The target is the bacterial outer membrane chaperone Skp.

Target sequence: MKHFSKFLLILFVFATSTSFAQTFKFGHINSQELIALMPDRDSAVLKMDKYGKQLQQDMDDIQAEFQTKMNIFQQKQATWTAVVLEDKQKELQQIQARFEAFQTNAQQEYQQMQQILFAPVYQKANETLIKIGKDNGYTYIFDVSTGSIPFFNEAQSTDVMPMAKTMLKIPADKKPMAIPSPADQAAAQGQTKATK

Starting minibinder: MSRYRRAMRRFRRILSRVFGDDDDFDDDFVEYALEQLRKFGGEAYRFLKRVIRRLMKNDGDEEEKREVEKMLEEFKRELEELRREDRR

All structures and changes in binding described here are a computational model's predictions, and none was measured.

The first design put V51I into the starting sequence, which served as the initial template. Val51, on the binder's helix 3, sat against Skp's Tyr51 and Met113. By the model, the variant was far less likely to bind, and it had no reliable bound pose. Isoleucine is only one carbon larger and just as hydrophobic, so the space between those target residues may leave little room to spare.

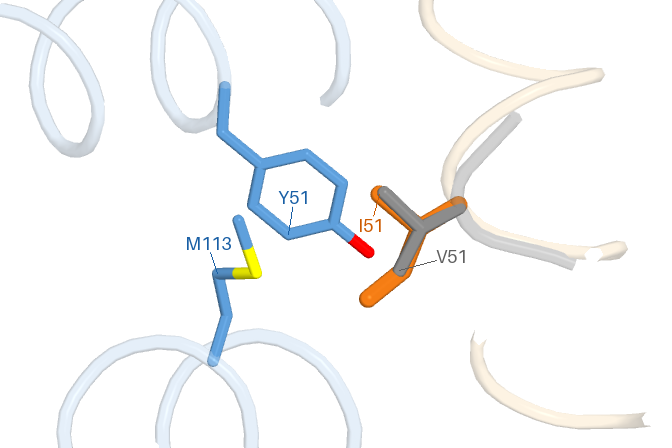
V51I beside Skp's Tyr51 and Met113, with the old side chain in gray, the new one in orange and target residues in blue. Throughout, dashed lines are the polar contacts of just the one model drawn; the text follows the consensus of the predictions, so the two can differ.

Next came F19D/F47Y. The binder's loop residue Phe19 rested on Skp's Lys47 and made a backbone hydrogen bond to its Lys50, while Phe47 on helix 3 covered Skp's Glu109, Gln112, Met113 and Ile116. The pair was computed to be strongly unfavorable, leaving no trustworthy complex to inspect. Both substitutions added polarity where a nonpolar ring had packed, and either could have been responsible.

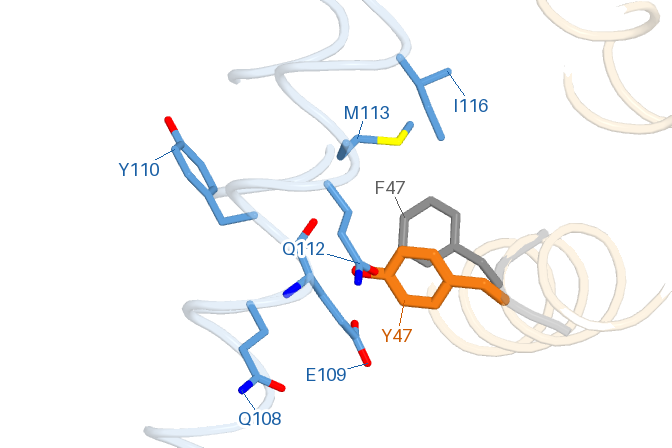
F47Y overlaid on the template pose, with Skp's Glu109, Gln112, Met113 and Ile116 among its neighbors.

F47N changed only the binder ring lying over Skp's Glu109, Gln112, Met113 and Ile116. Binding became much less likely in the model, which could not place the binder with confidence. A short, polar amide probably cannot cover the methionine and isoleucine surfaces as a phenyl ring does.

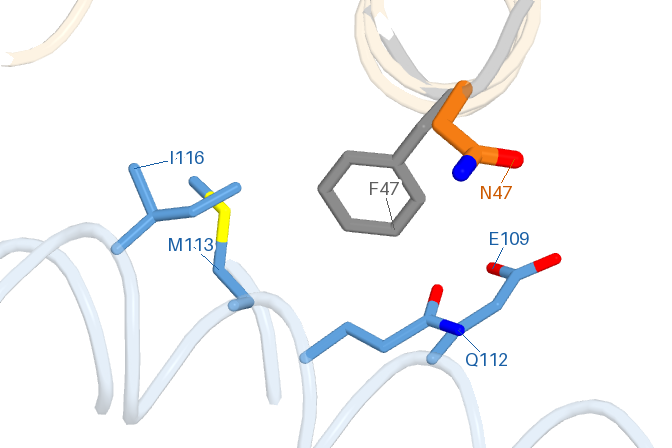
F47N on the template pose, facing Skp's Glu109, Gln112, Met113 and Ile116.

D26R/F47S combined a serine at that same patch with a charge reversal on helix 2, where the binder's Asp26 lay near Skp's like-charged Asp40 and formed a salt bridge with its Lys124. The prediction was heavily unfavorable, and no dependable pose emerged. Arginine might suit Asp40, but it would forfeit the lysine pairing, and serine would leave the hydrophobic patch mostly bare. Given F47N, losing the ring was a plausible cause, though this design did not isolate it.

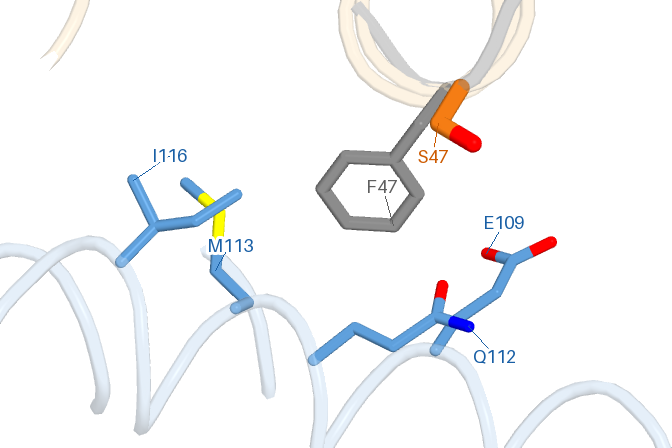
F47S superimposed on the template pose near Skp's Glu109, Gln112, Met113 and Ile116.

D28I replaced another acid on helix 2. The binder's Asp28 was also close to Skp's Asp40, and it both touched and formed a salt bridge with Skp's Lys124. The model rated this design about as likely to bind as the template, which was retained. Ile28 lay against the target's Pro120 and Lys124. Elsewhere, binder Phe29 reached Pro120 and binder Lys57 paired with Skp's Asp61. Added packing and reduced repulsion may have roughly offset the lost salt bridge.

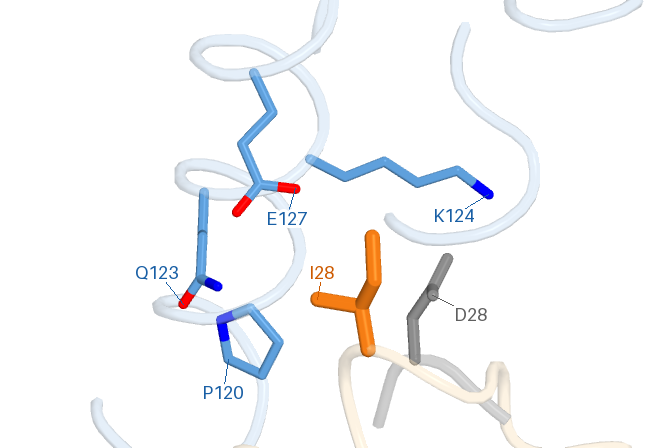
D28I with Skp's Pro120, Gln123, Lys124 and Glu127.

G20Q added a side chain in the loop after helix 1, where the binder's Gly20 only grazed Skp's Lys50. This design was more likely to bind, by the model, and became the template. Gln20 made no persistent contact with the target, so the contacts did not explain the gain. Replacing a flexible glycine may have steadied the loop.

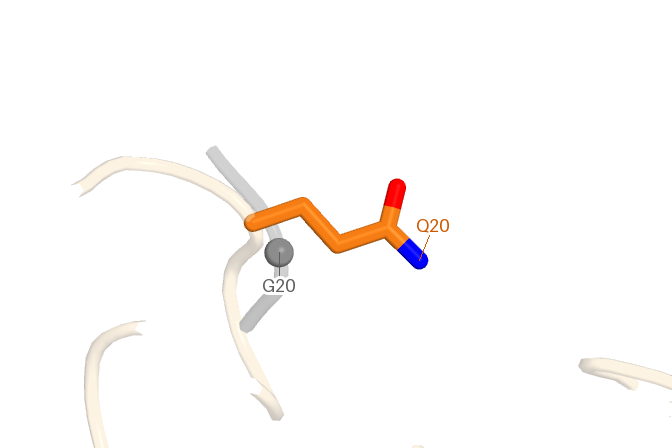
G20Q on the binder, with no target residue near enough to draw.

On that template, F47E put an acid in place of the ring contacting Skp's Glu109, Gln112, Met113 and Ile116. It was computed to be very unfavorable, with no credible bound arrangement. Glutamate would bring a negative charge next to Glu109 and onto a hydrophobic surface, and both effects were probably costly.

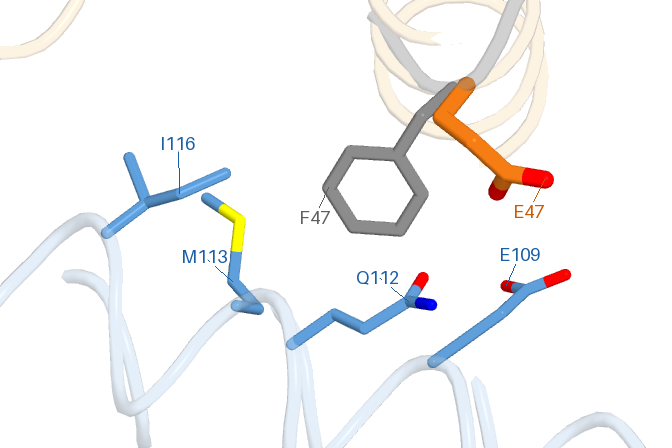
F47E laid onto the template pose beside Skp's Glu109, Gln112, Met113 and Ile116.

F11L/M71D altered the binder's Phe11 on helix 1 and Met71 on helix 4, neither of which had a lasting contact with Skp. The pair came out favorable in the calculation, and both substitutions were carried forward. Leu11 and Asp71 did not engage the target either. An effect on how the binder's own helices pack is conceivable, but the interface offered no explanation, and neither substitution can be credited alone.

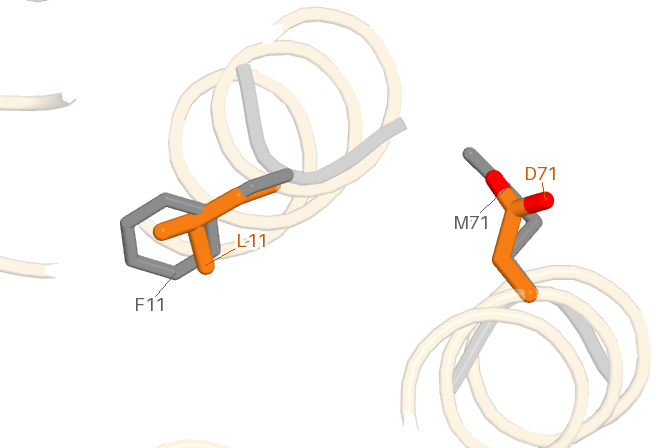
F11L/M71D on the binder, with no target residue within drawing range.

In F47W/N58H, the binder's ring over Skp's Glu109, Gln112, Met113 and Ile116 was enlarged, and histidine replaced loop residue Asn58, which had brushed Skp's Gln54, Gln57 and Asp61. The model found this design less likely to bind. Trp47 kept the Gln112, Met113 and Ile116 contacts and hydrogen-bonded to Gln112, but it no longer lay against Glu109, and binder Phe19 lost a contact it had with Met113. His58 touched the target's Gln57 and hydrogen-bonded to its Gln54, Asp58 and Asp61. The bulkier indole may have disturbed nearby packing, although the histidine could also have contributed. Surface hydrogen bonds often add little, because they replace bonds to water.

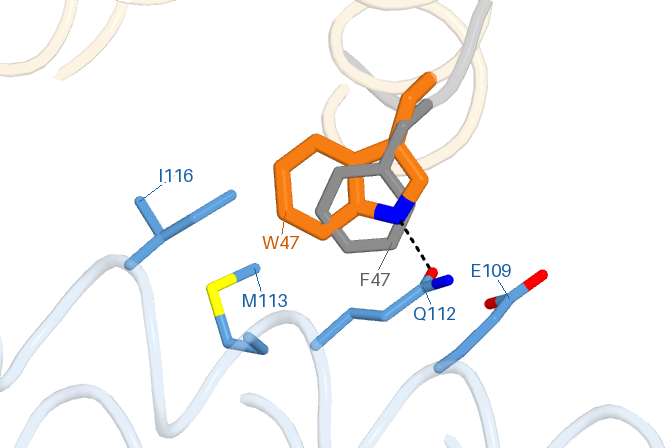
F47W against Skp's Glu109, Gln112, Met113 and Ile116.

F47S was then made by itself, again at the ring facing the Skp patch around Met113 and Ile116. The computed likelihood of binding fell sharply, and the binder had no well-defined placement. Serine was therefore enough to do this without D26R, at least in this template, presumably because it is too small and polar to cover the patch.

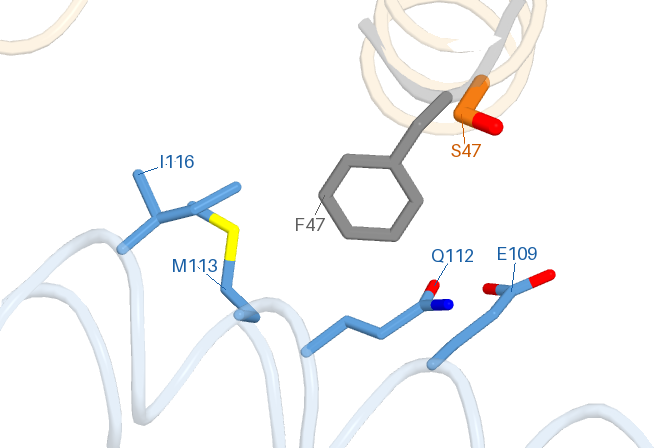
F47S mapped onto the template pose, with Skp's Glu109, Gln112, Met113 and Ile116.

F25Y added a hydroxyl to the binder's Phe25, a helix 2 residue that leaned on Skp's Lys47. The substitution was computed to be favorable and joined the template. Tyr25 lay against the target's Pro39 and Asp40 instead, and its neighbors rearranged. Binder Gln20 and Asp23 gained hydrogen bonds to Skp's Lys50 and Ser43, respectively. Binder Asp26 left the vicinity of Asp40 and switched its salt bridge from Skp's Lys124 to Lys47, while binder Phe29 came off Skp's Pro120. The benefit probably reflected this reseating of the loop and helix 2, which eased a charge repulsion and added polar contacts.

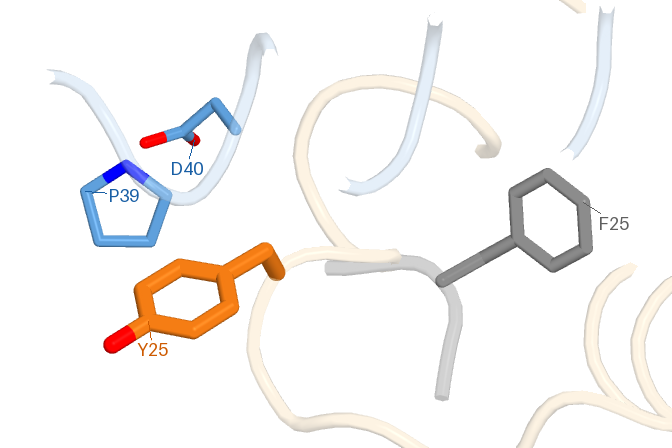
F25Y near Skp's Pro39 and Asp40, with the previous binder overlaid on the new pose.

F29W enlarged the helix 2 ring that nestled against Skp's Lys47, Ile116 and Leu117. Predicted binding was essentially unchanged, so phenylalanine stayed. Trp29 kept those contacts and also reached the target's Met113, and binder Tyr32 gained a hydrogen bond to Skp's Gln115. This site apparently had room for a larger aromatic group without rewarding it.

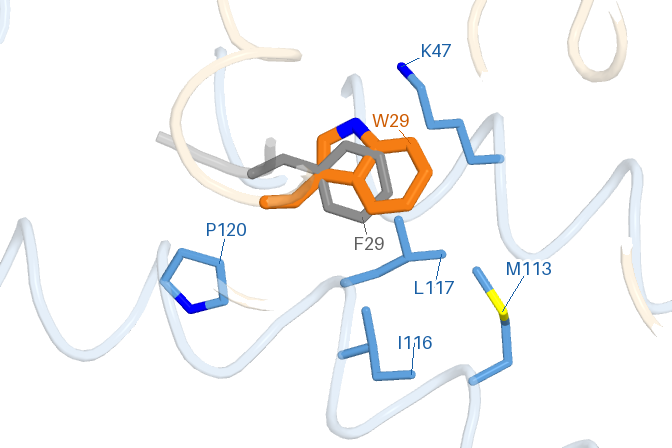
F29W among Skp's Lys47, Met113, Ile116, Leu117 and Pro120.

F29D exchanged the same ring, with its contacts to Skp's Lys47, Ile116 and Leu117, for a small acid. By the model, this made the design far less likely to bind. Asp29 lost that packing and sat near the target's negatively charged Asp40. Binder Tyr25 shifted from Skp's Pro39 and Asp40 back to Lys47, binder Gln20 lost its hydrogen bond to Skp's Lys50, and binder Asp26 regained its bridge to Skp's Lys124. Together with F29W, this suggested that position 29 needs a sizable hydrophobic surface.

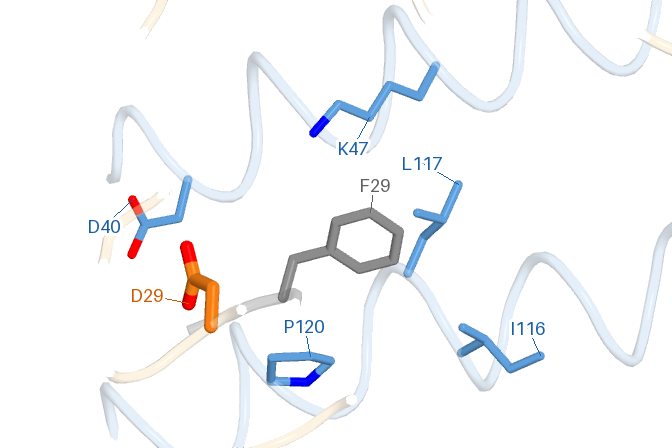
F29D with Skp's Asp40, Lys47, Ile116, Leu117 and Pro120.

D21E/L55Y lengthened the binder's loop residue Asp21, which formed a salt bridge with Skp's Lys47, and replaced its Leu55 on helix 3, which rested on Skp's Lys50 and Tyr51. The computed effect was severely unfavorable, and the model settled on no reliable complex. Tyrosine may have been too bulky for the leucine's place, or the longer acid may have upset the loop. The two effects could not be separated.

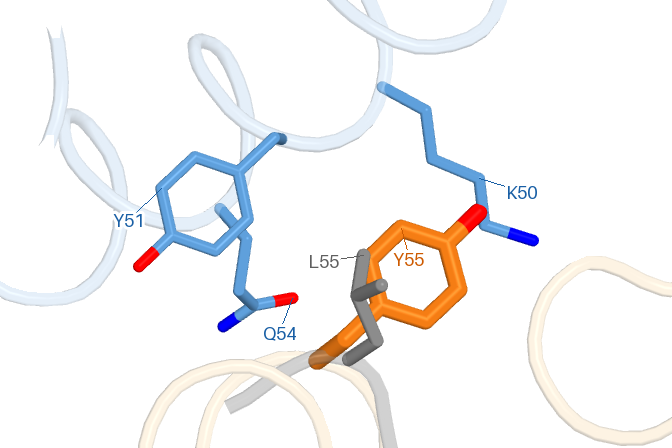
L55Y placed on the template pose next to Skp's Lys50, Tyr51 and Gln54.

D26F/R54I made two charged binder residues hydrophobic. Asp26 had paired with Skp's Lys47. Arg54, on helix 3, had lain along the target's Tyr51, Gln54 and Leu55, with a hydrogen bond to Tyr51 and salt bridges to Skp's Asp58 and Glu109. The model judged the design more likely to bind, and it became the template.

Ile54 kept the packing against Skp's Tyr51, Gln54 and Leu55 without the polar bonds, while Phe26 only skimmed Lys47. Binder Val18 and Gln20 gained backbone hydrogen bonds to Skp's Lys50 and Lys47, respectively, and binder Tyr25 traded the target's Pro39 for Ser43. Gln20's bond to Lys50 and binder Asp21's salt bridge to Lys47 were lost. Isoleucine may cover the tyrosine and leucine surface at a lower cost than a flexible, strongly hydrated arginine, but neither substitution was tested alone.

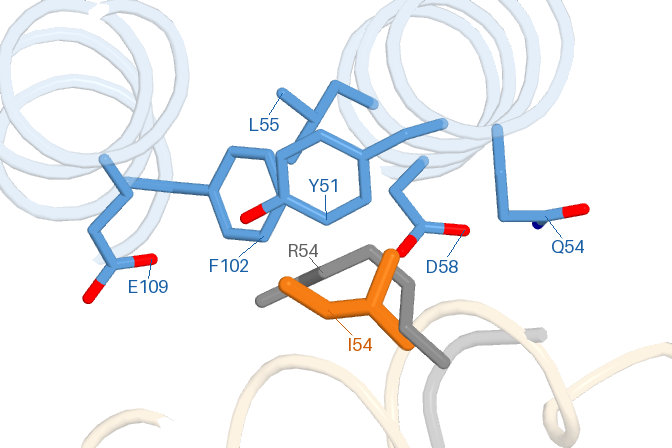
R54I with Skp's Tyr51, Gln54, Leu55, Asp58, Phe102 and Glu109.

F19Y put a hydroxyl on the binder's loop residue Phe19, which by then touched both Lys47 and Met113 of Skp. It was computed to be highly unfavorable and yielded no convincing pose. The ring's tip probably lies in a snug, nonpolar spot where a hydroxyl lacks room or a partner. The same chemical change had been favorable at position 25, which shows how much the surroundings matter.

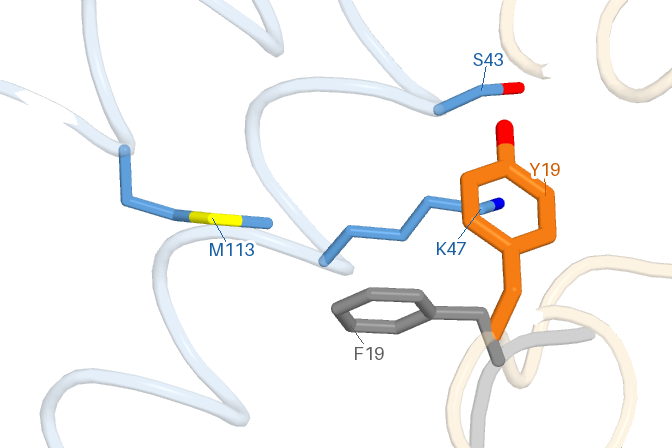
F19Y overlaid on the template pose among Skp's Ser43, Lys47 and Met113.

L55V shortened the binder's helix 3 leucine that lay on Skp's Lys50 and Tyr51. Binding was less likely, by the model, and the substitution was dropped. Val55 still touched both residues, but contacts shifted elsewhere. Binder Asp21 regained its salt bridge with Skp's Lys47 as Gln20 lost its backbone bond there. Binder Tyr25 exchanged the target's Leu117 for Pro120, and binder Phe29 lost Skp's Met113. Valine's shorter reach and lower helix propensity may have changed how the binder sat.

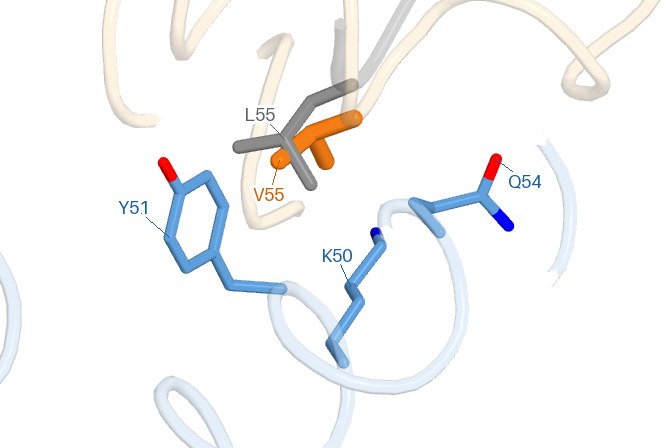
L55V beside Skp's Lys50, Tyr51 and Gln54.

The best design overall carried F11L/G20Q/F25Y/D26F/R54I/M71D. By the model, it was far more likely to bind than the starting sequence, and its interface was predicted with confidence.

Its sequence: MSRYRRAMRRLRRILSRVFQDDDDYFDDFVEYALEQLRKFGGEAYRFLKRVIRILMKNDGDEEEKREVEKDLEEFKRELEELRREDRR

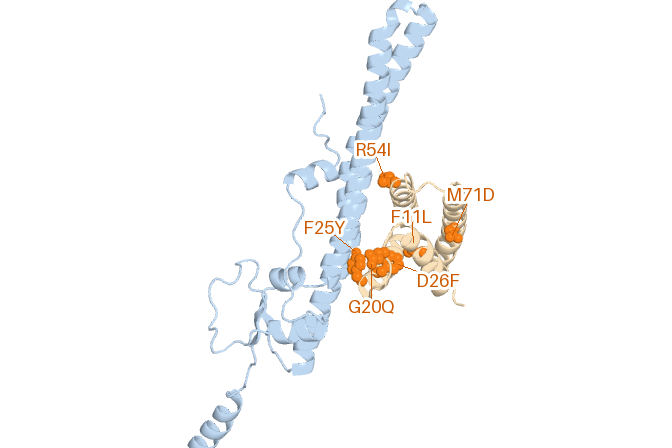
The whole final complex, with Skp in pale blue, the binder in pale orange and side chains that differ from the start as orange spheres.

Against Skp, the predictions favor closely fitted hydrophobic side chains over the target's Tyr51, Met113, Ile116 and Leu117. Binder position 47 did best with phenylalanine: asparagine, serine and glutamate were each strongly unfavorable, and tyrosine and tryptophan appeared only in unfavorable pairs. Position 19 also favored phenylalanine, even over tyrosine, whereas position 29 accepted phenylalanine or tryptophan but not aspartate. Around Skp's Tyr51, the preferred binder residues were aliphatic and size mattered, with Val51 favored over isoleucine and Leu55 over valine. Ile54 fitted there too, though it arrived together with Phe26.

Around that core, the model favors binder Tyr25, which in the final complex lay among Skp's Asp40, Ser43, Ala44, Lys47, Leu117 and Val121 and hydrogen-bonded to the Leu117 backbone. Binder Tyr32 covered the target's Ile116, Ala119, Pro120 and Gln123, and binder Arg50 and Lys57 paired with Skp's Glu109 and Asp58, although these positions were never varied. Hydrogen bonds from the binder's first loop and the end of helix 1 reached Skp's Ser43, Lys47 and Lys50. The predictions argue against putting charged or small polar groups in place of the central rings, adding bulk at binder positions 19 and 51, or assuming that more hydrogen bonds and salt bridges will make a better design.